# Minibinder designs against a YtkA-like protein

The target is a YtkA-like domain-containing protein from Betaproteobacteria.

Target sequence: MKPSRIPLAWLLGAAVPAFAACPPPPEAGARLDSGPIQLAWRAEPAPIAVSRPFALIVTLCPAEARLLRVDATMPEHRHGMNYRPSLQPLGSGQWRVEGLLWHMAGRWELRLDVEAAGVKQSLRQSVTLP

Starting binder: SEEEEAKEWKSSLLFDWYELKAMQENPDFFKKKMGDEEYKKQIEKIKEFLKEFKEFAKNLKNKEDKKELLRLYKEAKKDLGL

Backbone model:
């Protein structure tokens, strides 16, 4: 008898991101879903304030999905950020998007480009700064 | 039309005005993101736009639009310290 048999649940639990937030929990932020991809995002610090640098924490489900690009524009002005934020994978489907600053009040359209199973998608969120 | 063009120039002024204001208030942020040379170039581009905006506003035929745009120009220059 082999004393080294490990219960299947232990092997799956040890290798699977058991703490991955799928679907993203409410504390992960605002939801954007598109087909098989579930996305949540939040700003740090929150709330987003005019001319105050911030980051996003983005949670992707399934966890193997990738964040490709984050951008933002003001549709009424046809202009946006003239710089690129940095993307840092944190593991378990989470990403830090660092180096954002929205310089004026009004409606911003946040764009998050993602990829899962070789299929690229863009998800958009309208965010109005007072 | 001249009215539609005036609205577009006003929108561009507001965007550039507040962008330069943010750059003045957060120089290290913008220098890190774009580099020192591009930061300086972007400031100069906005200043040149302000000169072009003034000339556009001065040549408007509609007196109400001209008055409004020149007022905004003067306010922006004052706020930016230019």
């Amino acid at each position: 008898m082999k004393p080294s048999r490990i219960p299947l649940a232990w092997l799956l639990g040890a290798a699977v991101p058991a703490f991955a937030a799928c679907p993203p929990p409410p504390e992960a932020g605002a939801r954007l879903d598109s087909g098989p991809i579930q996305l949540a995002w939040r700003a740090e610090p929150a709330p987003i304030a005019v001319s105050r640098p911030f980051a996003l924490i983005v949670t992707l489900c399934p966890a193997e999905a990738r964040l490709l690009r984050v951008d933002a524009t003001m549709p009424e002005h046809r202009h946006g950020m003239n710089y690129r934020p940095s993307l840092q994978p944190l593991g378990s489907g989470q990403w830090r998007v660092e180096g954002l600053l929205w310089h004026m009040a009004g409606r911003w359209e946040l764009r998050l480009d993602v990829e899962a199973a070789g299929v690229k998608q863009s998800l958009r969120q309208s965010v109005t700064l007072p | 039309s001249e009215e539609e063009e005036a609205k577009e120039w006003k929108s561009s002024l507001l965007f550039d005005w507040y962008e330069l204001k943010a750059m003045q208030e957060n120089p290290d942020f913008f220098k890190k993101k774009m580099g020192d040379e591009e930061y300086k170039k972007q400031i100069e581009k906005i200043k040149e736009f302000l000169k072009e905006f003034k000339e556009f506003a001065k040549n408007l035929k509609n007196k109400e639009d001209k008055k409004e745009l020149l007022r905004l120009y003067k306010e922006a220059k004052k706020d930016l310290g230019l």

All structures and effects on binding described here were predicted by computer, not measured.

## The aromatic residues of helices 1 and 2

Design 1 introduced E8I+F15W+F29Y+E37K into the starting binder, which served as the initial parent. F15, on helix 1, lay against target M74, H77, H79, G80, H103 and M104, and its backbone hydrogen-bonded to H103. F29, on helix 2, covered target P53, Y83, G99, L100 and L101. Neither E8 (helix 1) nor E37 (helix 3) had a lasting contact.

Predicted binding was greatly reduced, and the binder could not be placed reliably. Tryptophan's bulk or tyrosine's hydroxyl may have disturbed these closely fitted sites.

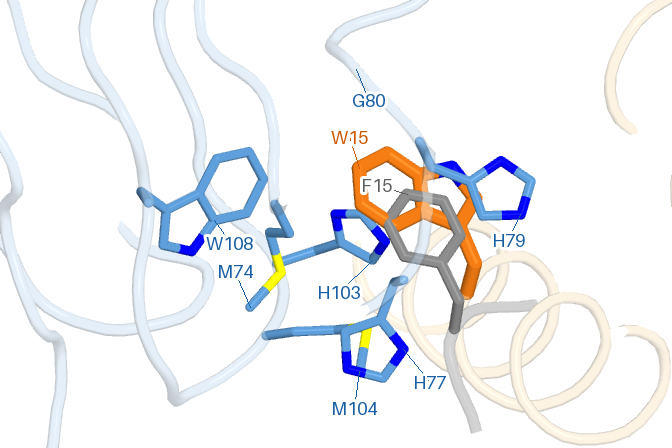
Binder F15W beside target M74, H77, H79, G80, H103, M104 and W108, with the old side chain gray, the new one orange and target residues blue. The close-ups each come from a single predicted structure, whose polar contacts are dashed; the text follows the consensus of the predictions, so the two can differ.

Design 2, F15Y+E25D+F29Y+Q42K, added a hydroxyl to both phenylalanines. E25, on helix 1, had only grazed target S51, and Q42, on helix 3, had grazed target N82. Predicted binding was sharply reduced, again without a dependable binding mode. Burying a hydroxyl is costly unless it finds a partner, which could count against F29Y, the mutation shared with design 1.

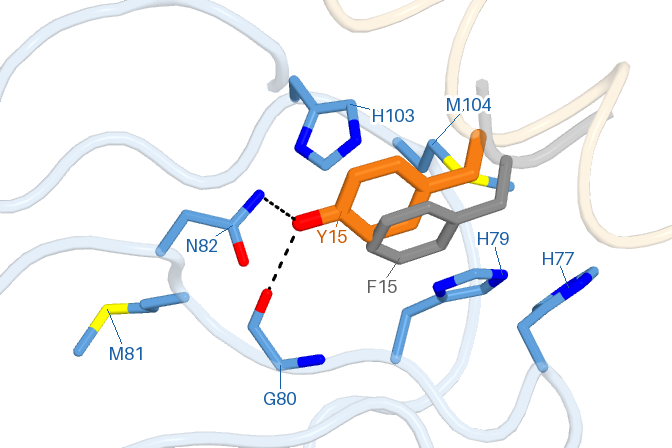
Binder F15Y with target H77, H79, G80, M81, N82, H103 and M104.

Design 3 carried D16Y+K33W. D16, on helix 1, had no persistent contact, while K33, on helix 2, rested against target Y83 and hydrogen-bonded to the R84 backbone. The pair improved predicted binding, and this design became the parent.

Y16 reached target H79, and W33 spread across target Y83, P85, S86, E98 and G99. Binder S12 also gained a hydrogen bond to target H79 and binder M34 met target Y83, although binder A22 eased away from target H103. The added ring surface probably outweighed the lysine's lost hydrogen bond, but the two mutations' shares could not be separated.

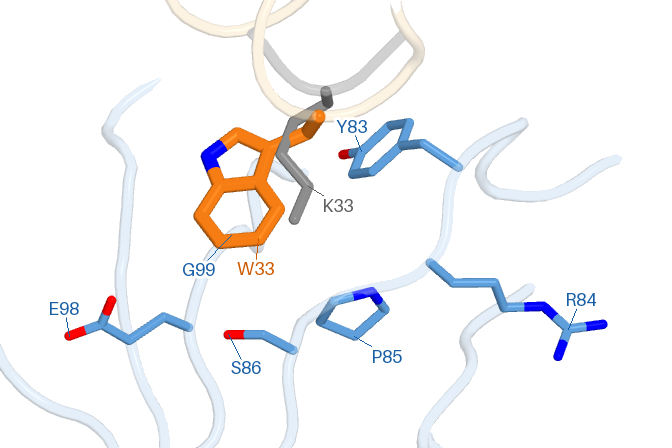
Binder K33W with target Y83, R84, P85, S86, E98 and G99.

Design 4 combined F15Y+F30Y+W33K+Q42K. Besides F15, the broadly seated W33 and the peripheral Q42, this changed F30, which lay on helix 2 against target Y83 and L101. Predicted binding was reduced, so the parent stayed.

Y15 hydrogen-bonded to the target G80 backbone but lost target M74, H77 and M104. Y30 kept only target L101, and K42 still just brushed target N82. K33 touched target Y83 and G99 and regained the R84 backbone bond. Binder N26 bonded to the target S51 backbone, while the new contacts of binder S12 and M34 disappeared. The added hydrogen bonds apparently did not repay the lost packing.

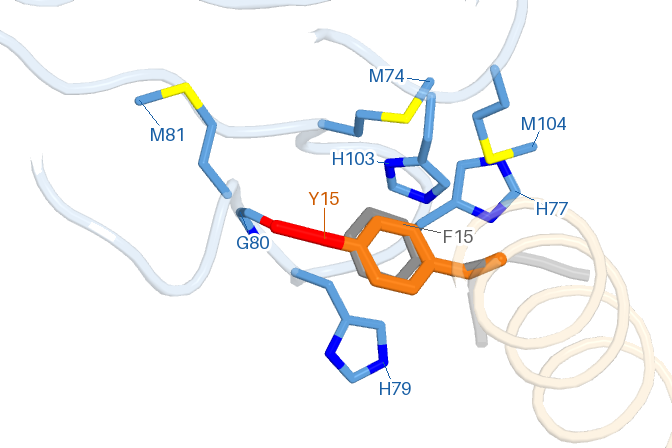
Binder F15Y with target M74, H77, H79, G80, M81, H103 and M104.

In design 5, F30Y+I46K+L70E+K74E, only F30 had been a steady contact, against target Y83 and L101. I46 sat on helix 3, and L70 and K74 on helix 4. Predicted binding improved, and all four mutations passed into the new parent.

Y30 kept both target partners, K46 only skimmed target N82, and the glutamates stayed clear of the interface. The contacts did not explain the gain; changes in the binder's charge or folding may have contributed.

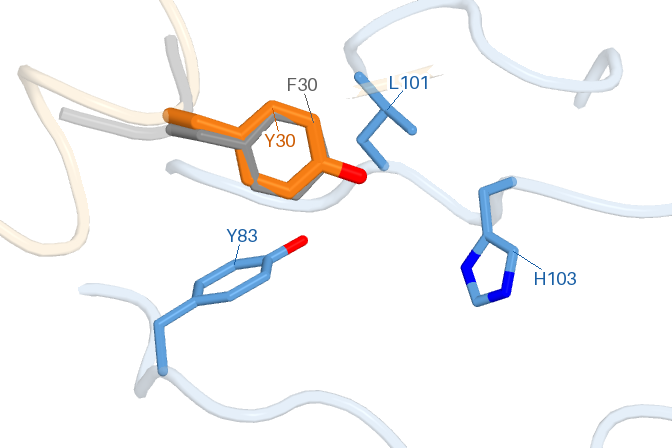
Binder F30Y with target Y83, L101 and H103.

## The helix 1 face and the helix 2 patch

Design 6, L14I+A22K, changed two helix 1 residues with faint contacts: L14 to target H77 and M104, and A22 to target S51, L101 and H103. The result was a large reduction in predicted binding, with no reliable placement. There may have been no room for lysine where alanine had sat, and β-branched isoleucine suits a helix less well than leucine.

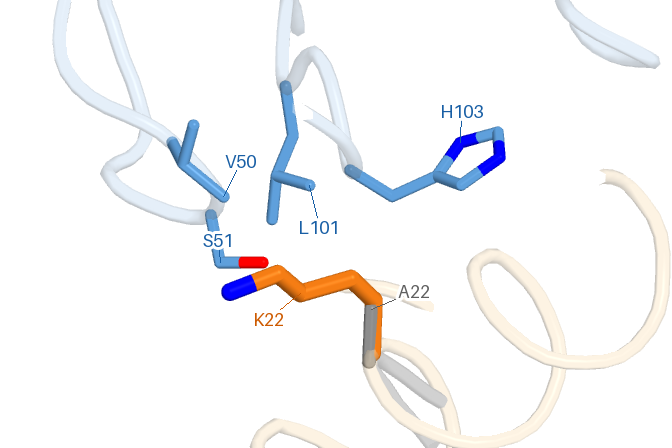
Binder A22K, overlaid on the parent's pose, with target V50, S51, L101 and H103.

Design 7 restored two starting residues with Y30F+W33K. In the parent, Y30 touched target Y83 and L101, and W33 covered target Y83, S86, E98 and G99. Reverting them reduced predicted binding.

F30 made the same contacts as the tyrosine. K33 touched target Y83 and G99 and hydrogen-bonded to S86 and the R84 backbone, but binder M34 lost target Y83. Together with design 4, this suggested that a broad ring served position 33 better than a flexible hydrogen-bond donor.

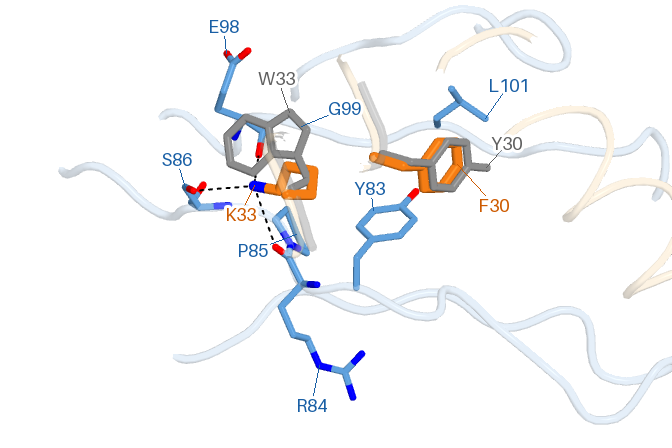
Binder W33K and Y30F with target Y83, R84, P85, S86, E98, G99 and L101.

Design 8 paired S11Y+F15T. S11, one helical turn from F15 and its histidine-lined site, had hydrogen-bonded to the target E76 backbone and, through both side chain and backbone, to target H77. Predicted binding was much reduced.

Y11 held no steady contact, and T15 touched only target H79. Binder S12 and M34 lost their contacts, while binder A22 settled against target H103 and binder N26 bonded to the target S51 backbone. Tyrosine was probably too long for the serine's close hydrogen bonds, and threonine too small to replace a ring.

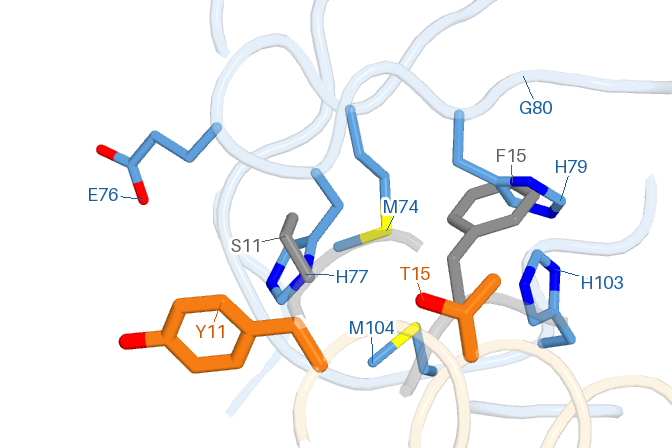
Binder F15T and S11Y with target M74, E76, H77, H79, G80, H103 and M104.

Design 9 was Y16V+A22K+N26Y+F29L. Y16 had rested against and hydrogen-bonded to target H79, and A22 had been a light contact. N26, in the loop after helix 1, touched target L101, part of the patch beneath F29. Predicted binding was heavily reduced, and no trustworthy complex emerged. Removing two contacting rings while enlarging position 22 offered several possible causes.

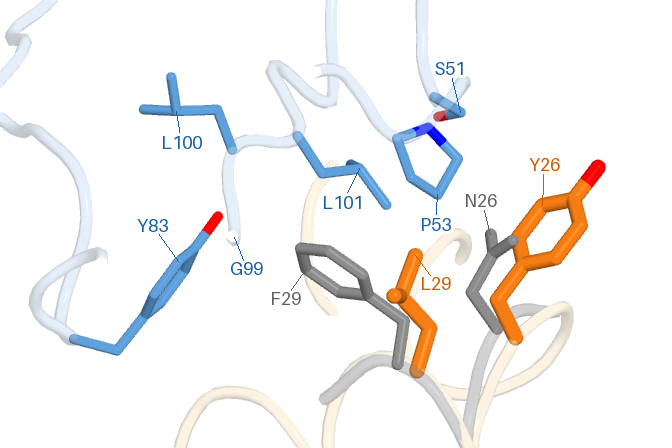
Binder F29L and N26Y, overlaid on the parent's pose, with target S51, P53, Y83, G99, L100 and L101.

Design 10, F15R+F29V, replaced the rings facing the target's H77–H103 site and its Y83–L101 patch. A steep reduction in predicted binding followed, leaving the binder's position uncertain. Arginine would have brought charge into a site that had held a nonpolar ring, and valine could probably cover little of the patch.

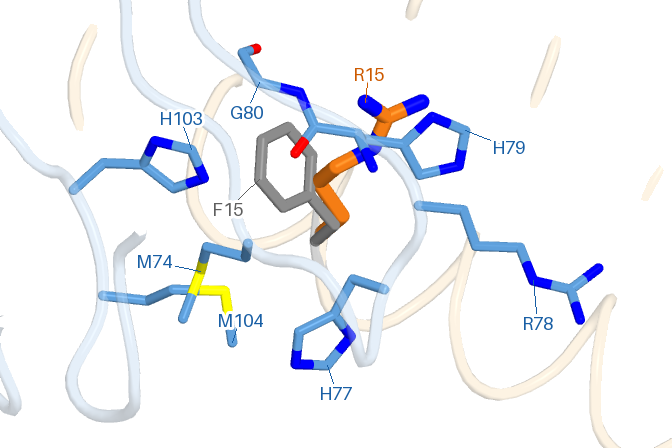
Binder F15R, overlaid on the parent's pose, with target M74, H77, R78, H79, G80, H103 and M104.

Design 11, L14I+F15M, kept both the lightly engaged L14 and the extensively packed F15 hydrophobic. Predicted binding was greatly reduced.

I14 merely brushed target M104. M15 reached target H77, H79 and M104 but not M74, G80 or H103. Binder S11 lost its backbone bond to target H77, and binder S12 its bond to target H79. A flat ring may have been needed to seat the helix for these bonds, though L14I, also present in design 6, could share the blame.

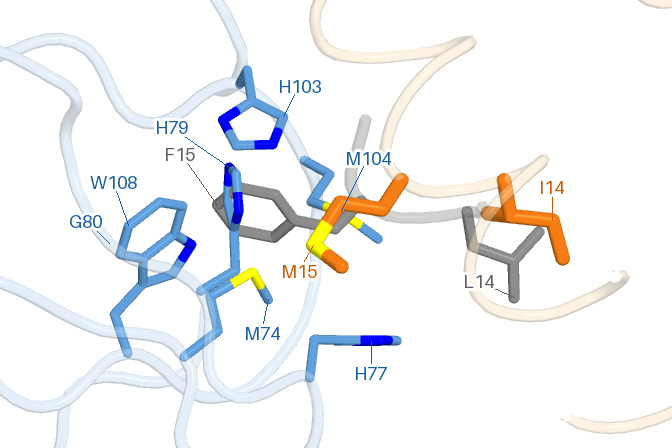
Binder F15M and L14I with target M74, H77, H79, G80, H103, M104 and W108.

Design 12 brought L14Q+F15I+E19R+F29L. Along with L14 and both phenylalanines, it changed E19, a helix 1 residue that hydrogen-bonded to target N82 and leaned on target H103. Predicted binding was reduced by a wide margin, and the model found no convincing arrangement. Losing both rings might have been enough, so the charge reversal could not be judged separately.

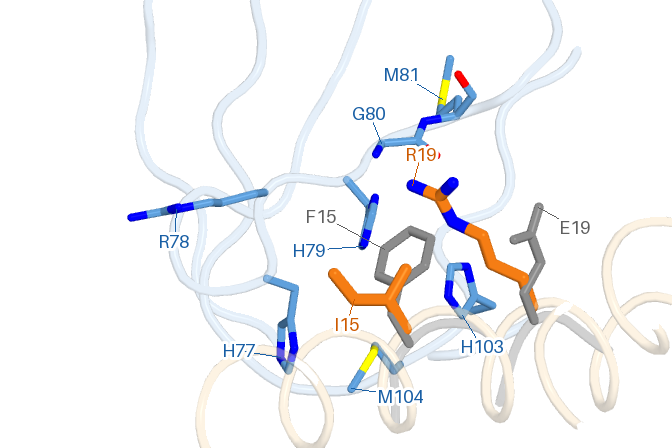
Binder F15I and E19R, overlaid on the parent's pose, with target H77, R78, H79, G80, M81, H103 and M104.

Design 13 contained E8P+E19Y+A22L+W33A. E8 had grazed target R78 and A22 had grazed target S51, L101 and H103, whereas E19 held the bond to target N82 and W33 lay beside target Y83. Predicted binding was severely reduced, with no credible docking. Proline could have distorted helix 1, the larger residues at 19 and 22 could have crowded it, and alanine gave up the tryptophan's surface.

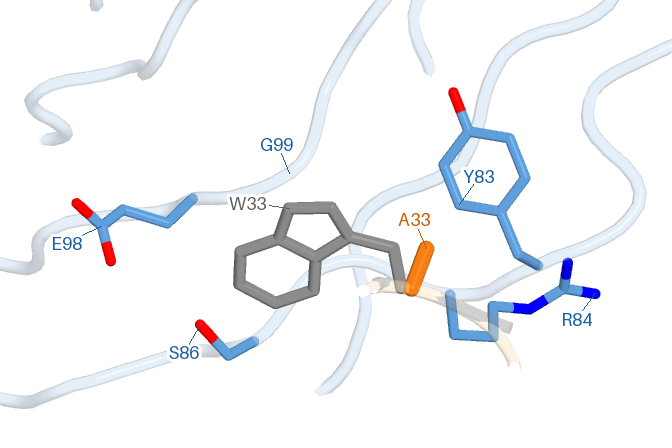
Binder W33A, overlaid on the parent's pose, with target Y83, R84, S86, E98 and G99.

Design 14, A22M+M34I, altered the small residue near target L101 and H103 and the helix 2 methionine touching target Y83. These mutations strongly reduced predicted binding and left the pose unresolved. Lysine, leucine and methionine at 22 had all accompanied large losses, suggesting a shortage of space whatever the chemistry, although none was tested alone.

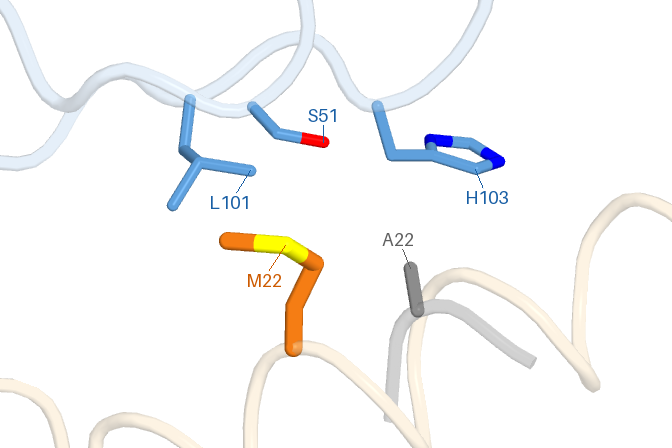
Binder A22M with target S51, L101 and H103.

## The target's E76–H79 and S51 edges

Design 15 made the mutations S12D+N26L. S12, on helix 1, had hydrogen-bonded to target H79, and the loop residue N26 had touched target L101. Predicted binding was improved, making this the parent.

D12 kept the H79 bond and added a salt bridge to target R78, while L26 lay against target S51 instead of L101. The short acidic side chain seemed well suited to the neighboring arginine and histidine, though leucine may also have helped.

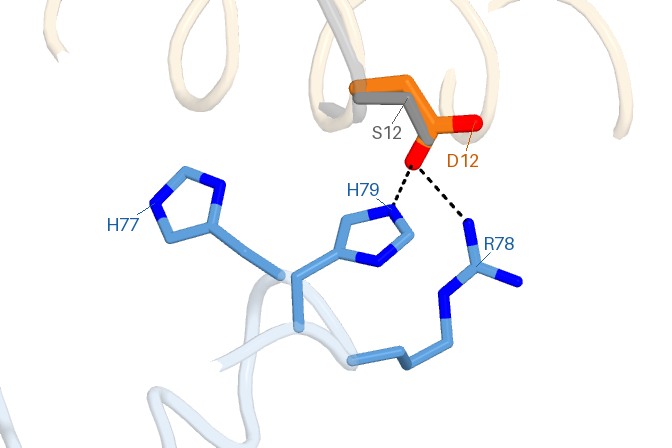
Binder S12D with target H77, R78 and H79.

Design 16 was S11D+L14Q+F15L+Q42H. S11 had bonded to target E76 and H77, L14 had brushed target H77 and M104, F15 had filled its usual site, and Q42 now rested against target N82. Predicted binding was far below the parent's, a large reduction.

D11 lost the hydrogen bonds and scarcely reached target H77. Q14 met target M104, and H42 kept target N82. L15, like methionine before it, touched only target H77, H79 and M104. The lost serine bonds and the incompletely filled site were the likeliest causes.

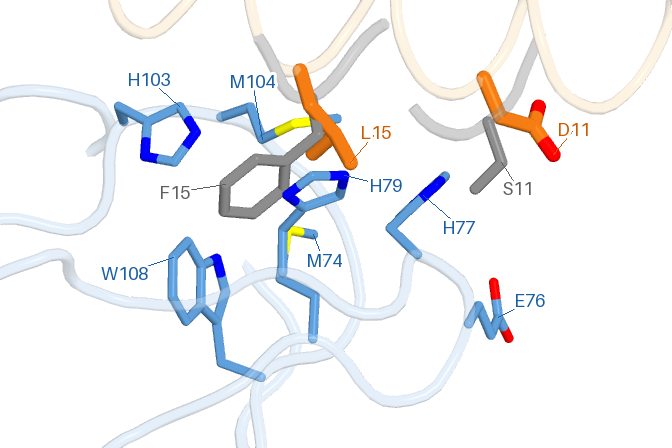
Binder F15L and S11D with target M74, E76, H77, H79, H103, M104 and W108.

## What the target asks of a binder

Design 15 was the best overall, with a confidently modelled interface and predicted binding greatly improved over the start. It carried S12D+D16Y+N26L+F30Y+K33W+I46K+L70E+K74E.

Final binder: SEEEEAKEWKSDLLFYWYELKAMQELPDFYKKWMGDEEYKKQIEKKKEFLKEFKEFAKNLKNKEDKKELERLYEEAKKDLGL

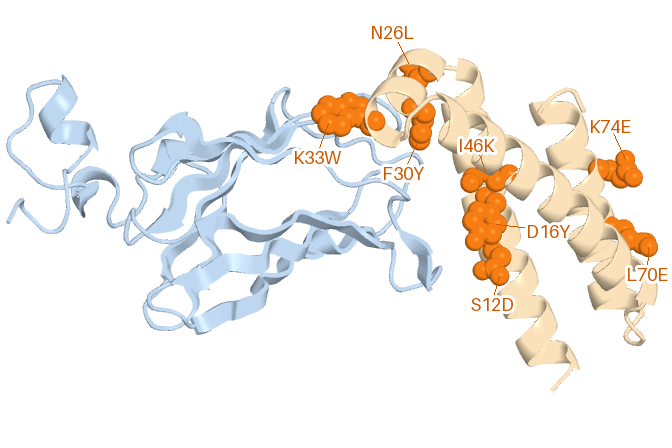
The final complex, with the target pale blue, the binder pale orange and side chains that differ from the start as orange spheres.

Since every design combined mutations, the preferences at single positions remain inferences. On binder helix 1, the predictions favored phenylalanine at 15, seated among target M74, H77, H79, G80, H103 and M104. Around it they favored serine at 11 for target E76 and H77, aspartate at 12 for R78 and H79, tyrosine at 16 for H79, and glutamate at 19 for N82 and H103. Binder Y18, against target M104, was never varied.

On binder helix 2, they favored an aromatic cluster around target Y83: phenylalanine at 29 reaching P53 and G99–L101, tyrosine or perhaps phenylalanine at 30, and tryptophan at 33 extending to S86 and E98. Binder M34 and the loop residue L26 lined this patch.

The predictions argued against replacing binder F15 or F29, even with other aromatic or hydrophobic residues, and against enlarging A22, disrupting the hydrogen bonds of S11 or exchanging W33 for lysine or alanine.